# Designing a nanobody against an Actinomycetes DUF4365 domain-containing protein

Target sequence, possibly a single domain of the protein: MSDAASWQKERASYAHLLWLATQAGYRVADWTPDIDGVDATLRDGGLMVDLQLKCTMRPRVVDGDYAFDLDVATYNKLRDPLRSAPGYLALMIIDPDIEKWIVHDPQGVSLAVQGYWAVLQDEPPPVGKKRTAIRLPRHQVLDKAALDAMFDFSREMAQFGLGRGARA

Starting nanobody, numbered sequentially along the chain: QLQLVESGGGLVQPGGSLRLSCEASGFTVSDLNNYWYRQAPGKQRELVAFILTFGVIGYADSVKGRFTISRDNAKNTVYLQMNSLRPEDTAIYYCVTKVTINRPITEYWGKGTPVTVSS

Predicted structure:
Amino acid sequence: MSDAASWQKERASYAHLLWLATQAGYRVADWTPDIDGVDATLRDGGLMVDLQLKCTMRPRVVDGDYAFDLDVATYNKLRDPLRSAPGYLALMIIDPDIEKWIVHDPQGVSLAVQGYWAVLQDEPPPVGKKRTAIRLPRHQVLDKAALDAMFDFSREMAQFGLGRGARA
Amino acid sequence: QLQLVESGGGLVQPGGSLRLSCEASGFTVSDLNNYWYRQAPGKQRELVAFILTFGVIGYADSVKGRFTISRDNAKNTVYLQMNSLRPEDTAIYYCVTKVTINRPITEYWGKGTPVTVSS
């Protein structure tokens, strides 16, 4: 069985995000893995969004939505209203067969990855002690329109003065 | 062409409630970003609330907890429910739609609906 290692799945998730961000005209900033539960920060000038990237080869569906159990510590960091950049969860669904991840043909290269996203900014406290279930609507595909929508939120929050992380 | 028509404004006592409506034509409200702005006499226009595509919502600090933005796709209408109104909420309220895929960003503004909060 050709199960991918955890680091390979994480890198495939990054590759997908980097491709999308590049296509959309957004920069990907470097980050330190041990800071604030963020795997990637995207930039558009002075505007930023923060993403946690999670990966599965076996997505779970609940009432038509994808569902993912996120650890409570990460959830609390990303929902914090004091964040300077709004926090999002991106769930990458990757083909179980690593040999199928990349398809070459005369027209180019395809990556067998699909992403979905959910807003975590300002979400209520978690109901579980260790993990909390996050629903990702299946129509919220991680694509250019999704990144544009995330930056629309950052743009509008910037108009409220002290920025996106200020207390009400 | 895109058109926005506000209604529901009026005179109300402090602590009262009003619901503003913004009926849209020429587009579906859930497809674009929707906003409420207000302008008090002698002040600049300020953003009050927004509801973006995919349902992302934000509020100005001065109204958070008292105002609620929503939309009804069947009626193609955006609402602003205003509770616990204060005299400082007195302003003309504008419904706004922005098309952020355009460069420059295209803004469509309604004519506004006046709200007066006084004893």

All structures here were predicted, and every binding outcome was computed from their interfaces rather than measured.

## Variant 1: Y59R/I105T

Nanobody Tyr59 in CDR2 grazed target Phe160, and Ile105 in CDR3 just reached target Arg155. With both replaced, predicted binding was weaker than for the starting design, which was kept. The variant could not be placed reliably, and such marginal contacts did not explain the loss or single out either replacement.

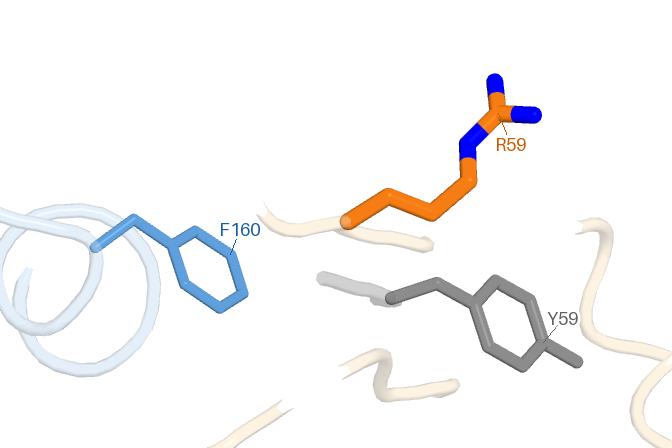
Y59R beside target Phe160, with the old side chain in gray, the new one in orange and the target in blue. Only one of the repeated predictions is pictured each time, with dashes for its possible hydrogen bonds; the text counts only contacts that most of the models share.

## Variant 2: N33S/F50L

Asn33 in CDR1 hydrogen-bonded to target Asp152, while Phe50 in CDR2 lay across the target's helical residues Phe153, Glu156, Met157 and Phe160. Predicted affinity was far lower, and the pair was dropped. No dependable binding mode emerged. Leucine may have covered the helix less well than a flat ring, or serine may have fallen short of Asp152, but the effects could not be separated.

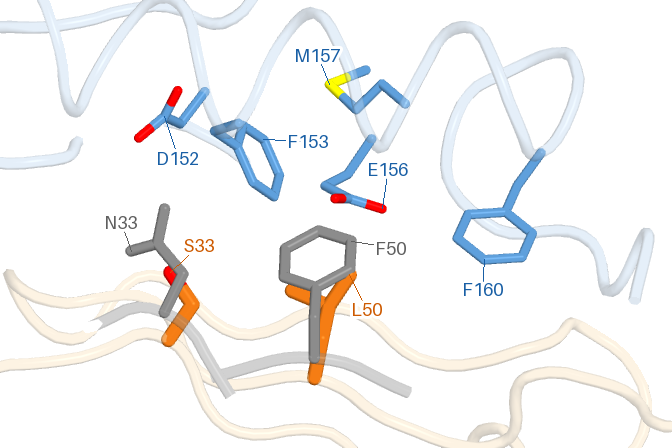
N33S/F50L with target Asp152, Phe153, Glu156, Met157 and Phe160.

## Variant 3: L52W

Leu52 in CDR2 rested against target Asp152 and Phe153. Tryptophan made predicted binding much weaker, so the starting design stayed. The modelled complex was too uncertain to show new contacts, but the fused rings were plausibly too bulky for a position so close to the helix.

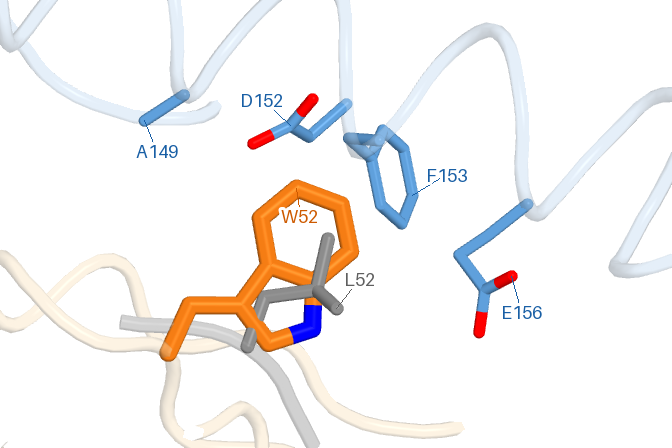
L52W near target Ala149, Asp152, Phe153 and Glu156.

## Variant 4: V56K

Val56 in CDR2 made hydrophobic contact with target Val119 and Phe153. Predicted affinity was higher with lysine, and this became the best design so far.

Lys56 still touched Phe153 and added a hydrogen bond to the backbone of target Gln121, in a loop. Lysine's hydrocarbon stem can lie against a ring while its amine reaches a polar partner, which may explain the gain. Elsewhere, nanobody Lys98 lost its salt bridge to target Glu156.

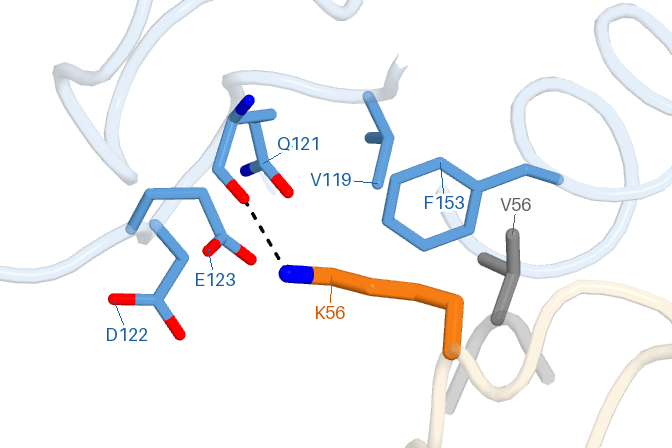
V56K with target Val119, Gln121, Asp122, Glu123 and Phe153.

## Variant 5: F54N

In the V56K design, Phe54 in CDR2 nestled among target Trp117, Val119, Ala149 and Phe153. Asparagine gave far lower predicted affinity and was discarded. The variant had no reliable placement, probably because a small polar amide was a poor substitute for a ring in this hydrophobic patch.

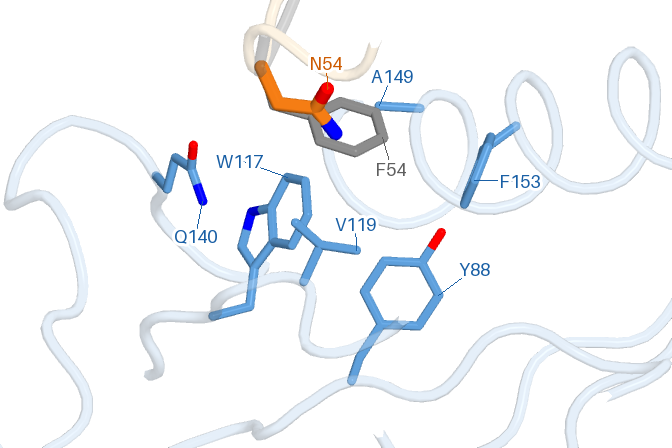
F54N laid onto the earlier design's pose, with target Trp117, Val119, Ala149 and Phe153.

## Variant 6: F54M

Methionine next replaced the same nanobody ring, which touched target Trp117, Val119, Ala149 and Phe153. Predicted binding was much weaker than for the best design so far, and Phe54 remained. Again the complex was uncertain. Since methionine is also nonpolar, the patch seemed to need the ring's shape and rigidity as well as its hydrophobicity.

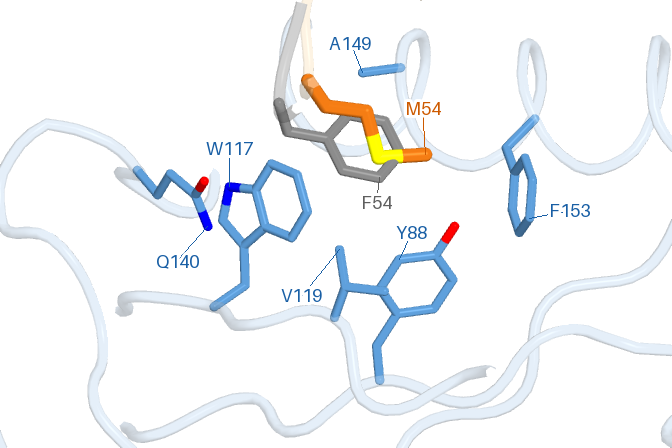
F54M among target Tyr88, Trp117, Val119, Ala149 and Phe153.

## Variant 7: N33R

Nanobody Asn33, hydrogen-bonded to target Asp152, was changed to arginine. The result was far lower predicted affinity, so asparagine was retained. No trustworthy arrangement was found. Arginine can pair with aspartate, but its long side chain may not have fitted where a short amide already reached.

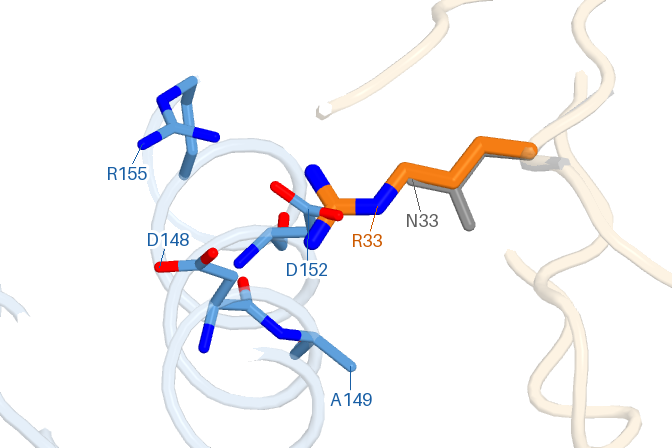
N33R laid onto the earlier design's pose, with target Asp148, Ala149, Asp152 and Arg155.

## Variant 8: K56Y

Nanobody Lys56 touched target Phe153 and hydrogen-bonded to the Gln121 backbone. With tyrosine there, predicted binding was weaker, and the V56K design stood.

Tyr56 kept the Phe153 contact but leaned on target Asp122 and hydrogen-bonded to it instead. Nanobody Phe50 lost its own contact with Phe153, suggesting that a bulky ring at position 56 disturbed the neighboring packing.

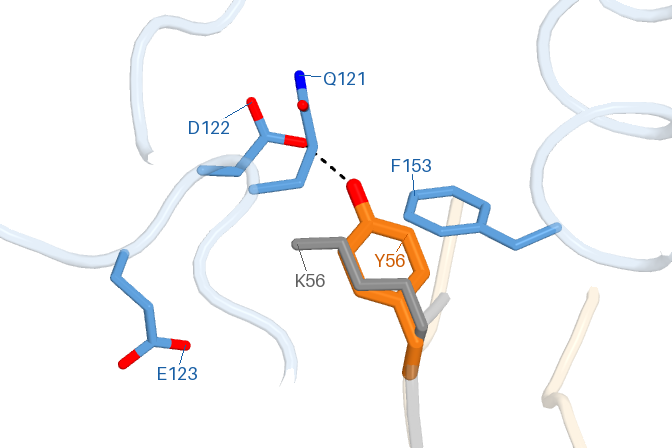
K56Y beside target Gln121, Asp122, Glu123 and Phe153.

## Variant 9: R103Y

Arg103 in CDR3 sat near another positive charge, target Arg155. Predicted affinity was much lower with tyrosine, which was not kept. No credible complex emerged, and the old contacts did not explain the result, since removing the charge should have eased any repulsion.

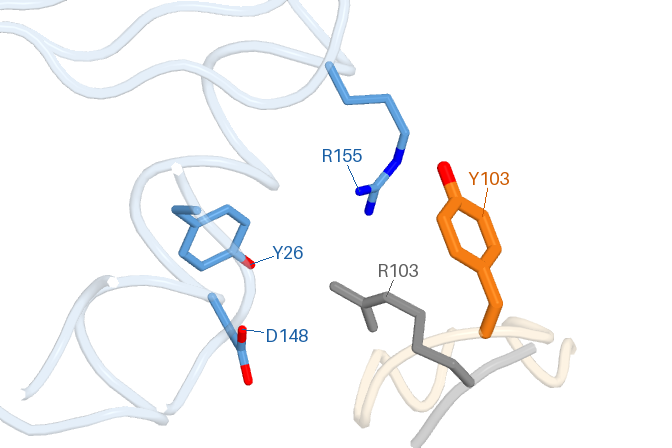
R103Y with target Tyr26, Asp148 and Arg155.

## Variant 10: F50N

In the best design so far, nanobody Phe50 covered target Phe153, Glu156 and Phe160. Asparagine left predicted binding far weaker and was rejected. The new geometry was uncertain, but this single replacement showed that position 50 mattered by itself. A short amide probably could not cover the target's exposed aromatic rings.

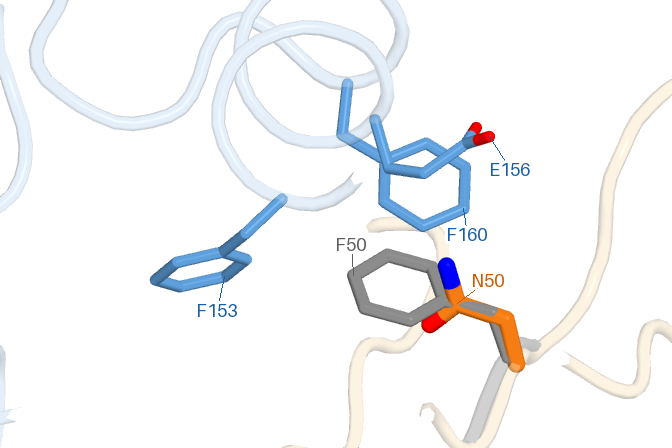
F50N laid onto the earlier design's pose, with target Phe153, Glu156 and Phe160.

## Variant 11: G58N

Gly58 in CDR2 only brushed target Phe160. With asparagine, predicted affinity was essentially unchanged, so glycine stayed.

Asn58 lay against target Met157 and Phe160. Nanobody Tyr37 gained a hydrogen bond to target Gln159, and nanobody Asp61 a salt bridge to target Arg164, while nanobody Phe54 lost touch with target Phe153. The peripheral gains may simply have offset a loss at the center.

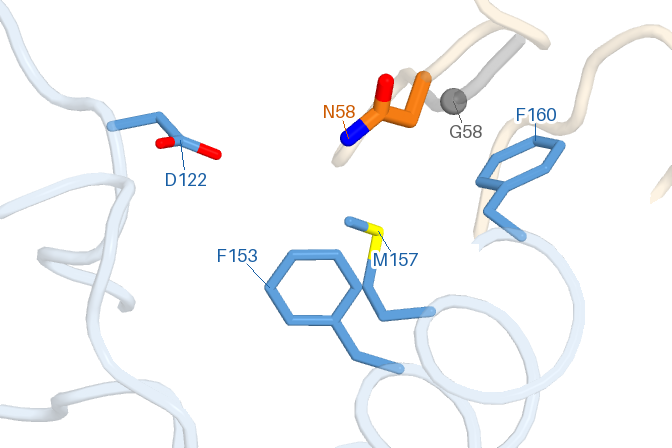
G58N near target Asp122, Phe153, Met157 and Phe160.

## Variant 12: L52M

In the V56K design, nanobody Leu52 contacted only target Phe153. Methionine gave stronger predicted binding, making L52M/V56K the best design so far.

Met52 reached target Asp152 as well as Phe153. Nanobody Lys56 gained a hydrogen bond to the backbone of target Asp122, and the salt bridge from nanobody Lys98 to target Glu156 returned. The longer, unbranched side chain probably followed the helix surface better without crowding it.

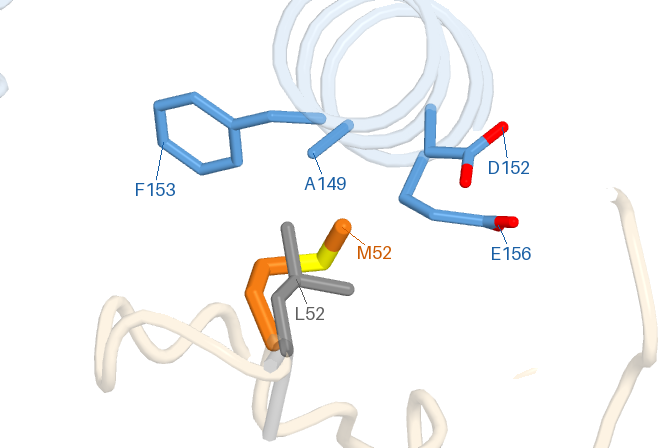
L52M with target Ala149, Asp152, Phe153 and Glu156.

## Variant 13: F50T

Threonine replaced nanobody Phe50, which still rested on target Phe153, Glu156 and Phe160. Predicted affinity was far lower, and L52M/V56K was kept. The variant could not be positioned with confidence. As with asparagine, and possibly leucine, the likely problem was the loss of a broad aromatic face spanning successive turns of the helix.

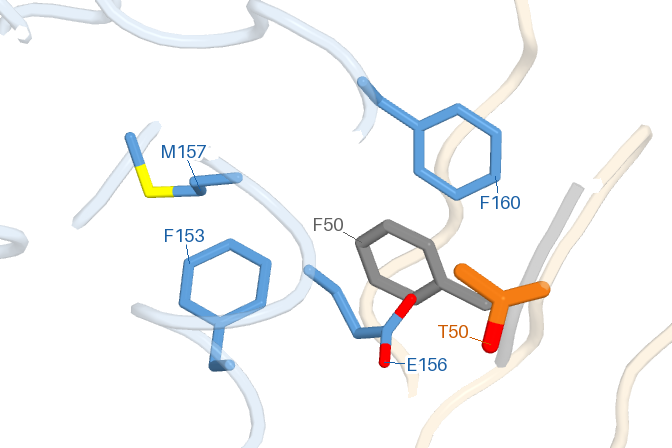
F50T beside target Phe153, Glu156, Met157 and Phe160.

## Variant 14: K56A/R103K

Nanobody Lys56 now touched target Val119 and Phe153, hydrogen-bonded to the Gln121 and Asp122 backbone, and formed a salt bridge with Glu123. In CDR3, Arg103 hydrogen-bonded to target Tyr26 and remained near target Arg155. Predicted binding was stronger with the two replacements, and both were carried forward.

Ala56 kept only the nonpolar contacts with Val119 and Phe153, and Lys103 had no consistent partner. Nanobody Asn33 and Thr100 also lost their hydrogen bonds to target Asp152, so the gain came despite a loss of polar contacts. A compact residue at 56 may have eased packing, or Lys103 may have escaped repulsion from Arg155, but neither replacement was tested alone.

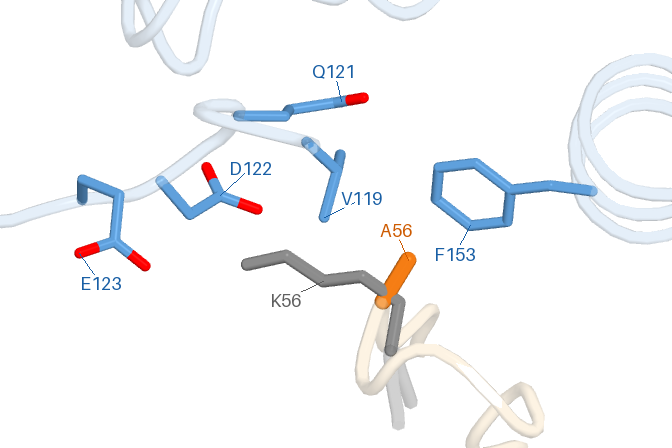
K56A with target Val119, Gln121, Asp122, Glu123 and Phe153.

## Variant 15: M52F

Nanobody Met52 lay against target Asp152 and Phe153. Phenylalanine brought higher predicted affinity and joined the best design so far.

Phe52 held both contacts and extended to target Glu156, while the backbone of nanobody Ile57 gained a hydrogen bond to target Gln121. A single ring seemed to cover more of the helix without tryptophan's bulk, although tryptophan had been tested in a different background.

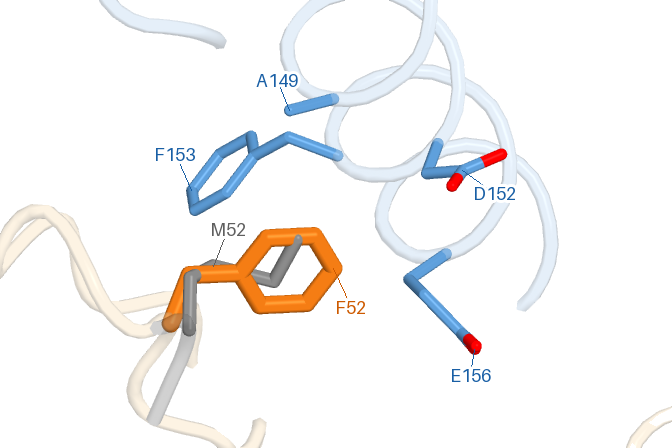
M52F near target Ala149, Asp152, Phe153 and Glu156.

## Variant 16: A56T/G58R

In CDR2, Ala56 touched target Val119 and Phe153, and Gly58 skimmed target Phe153, Met157 and Phe160. Predicted binding was weaker, so neither replacement was adopted.

The nanobody shifted on the target. Its Thr56 hydrogen-bonded to target Gln121 and still touched Phe153, while its Arg58 formed a salt bridge with target Asp122 and lay along Phe153 and Met157. Nanobody Thr100 regained its bond to target Asp152, the nanobody's Ile57 backbone switched from target Gln121 to Asp122, and nanobody Phe50 lost target Met157. The shift may have cost more than the new bonds supplied, though either replacement could have caused it.

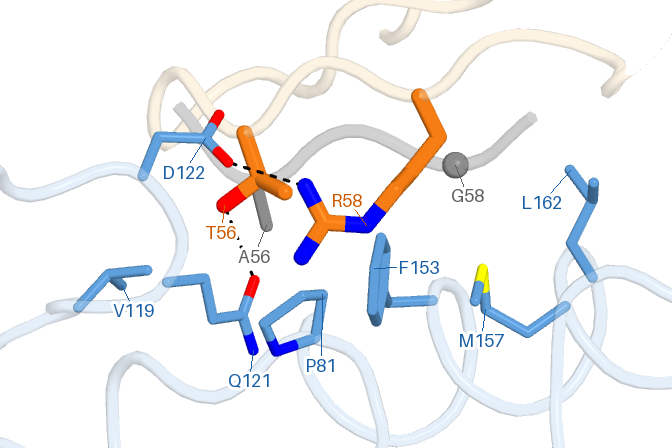
A56T/G58R with target Val119, Gln121, Asp122, Phe153 and Met157.

## The final design and what the target wants

Variant 15, carrying L52F/V56A/R103K relative to the start, was the best overall, with far higher predicted affinity than the starting nanobody and a confidently modelled interface.

Final sequence: QLQLVESGGGLVQPGGSLRLSCEASGFTVSDLNNYWYRQAPGKQRELVAFIFTFGAIGYADSVKGRFTISRDNAKNTVYLQMNSLRPEDTAIYYCVTKVTINKPITEYWGKGTPVTVSS

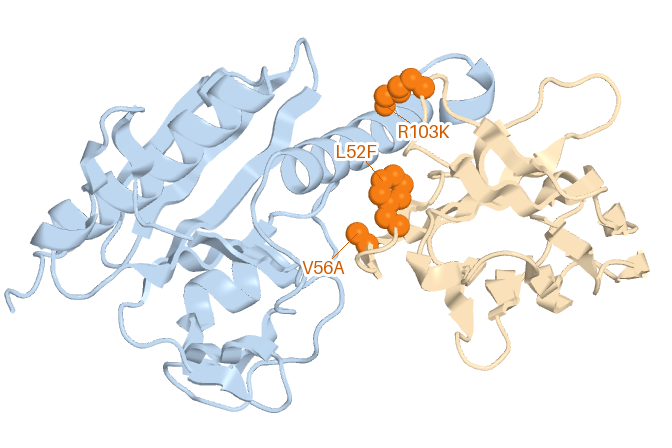
The whole final complex, with the target in pale blue, the nanobody in pale orange and the side chains that differ from the start as orange spheres.

The predictions favored an interface carried by three CDR2 phenylalanines, all touching target Phe153. Nanobody Phe50 also covered target Glu156, Met157 and Phe160, nanobody Phe52 reached target Asp152 and Glu156, and nanobody Phe54 met target Tyr88, Trp117 and Ala149. Framework residues Leu47 and Ala60 added nonpolar contact with target Phe160. Polar support came from a hydrogen bond and a salt bridge to target Glu156, made by nanobody Tyr35 and Lys98, and from the nanobody's Ile57 backbone bond to target Gln121. None of these supporting positions was varied.

Around that core, the predictions favored alanine at nanobody position 56 together with lysine at 103, asparagine at 33, and glycine at 58, where asparagine did about as well. They disfavored the nonaromatic residues tried at 50 and 54, tryptophan at 52, arginine at 33, and tyrosine at 56 or 103. Extra hydrogen bonds and salt bridges did not reliably give stronger predicted binding, so the priority they suggest is close aromatic packing around target Phe153.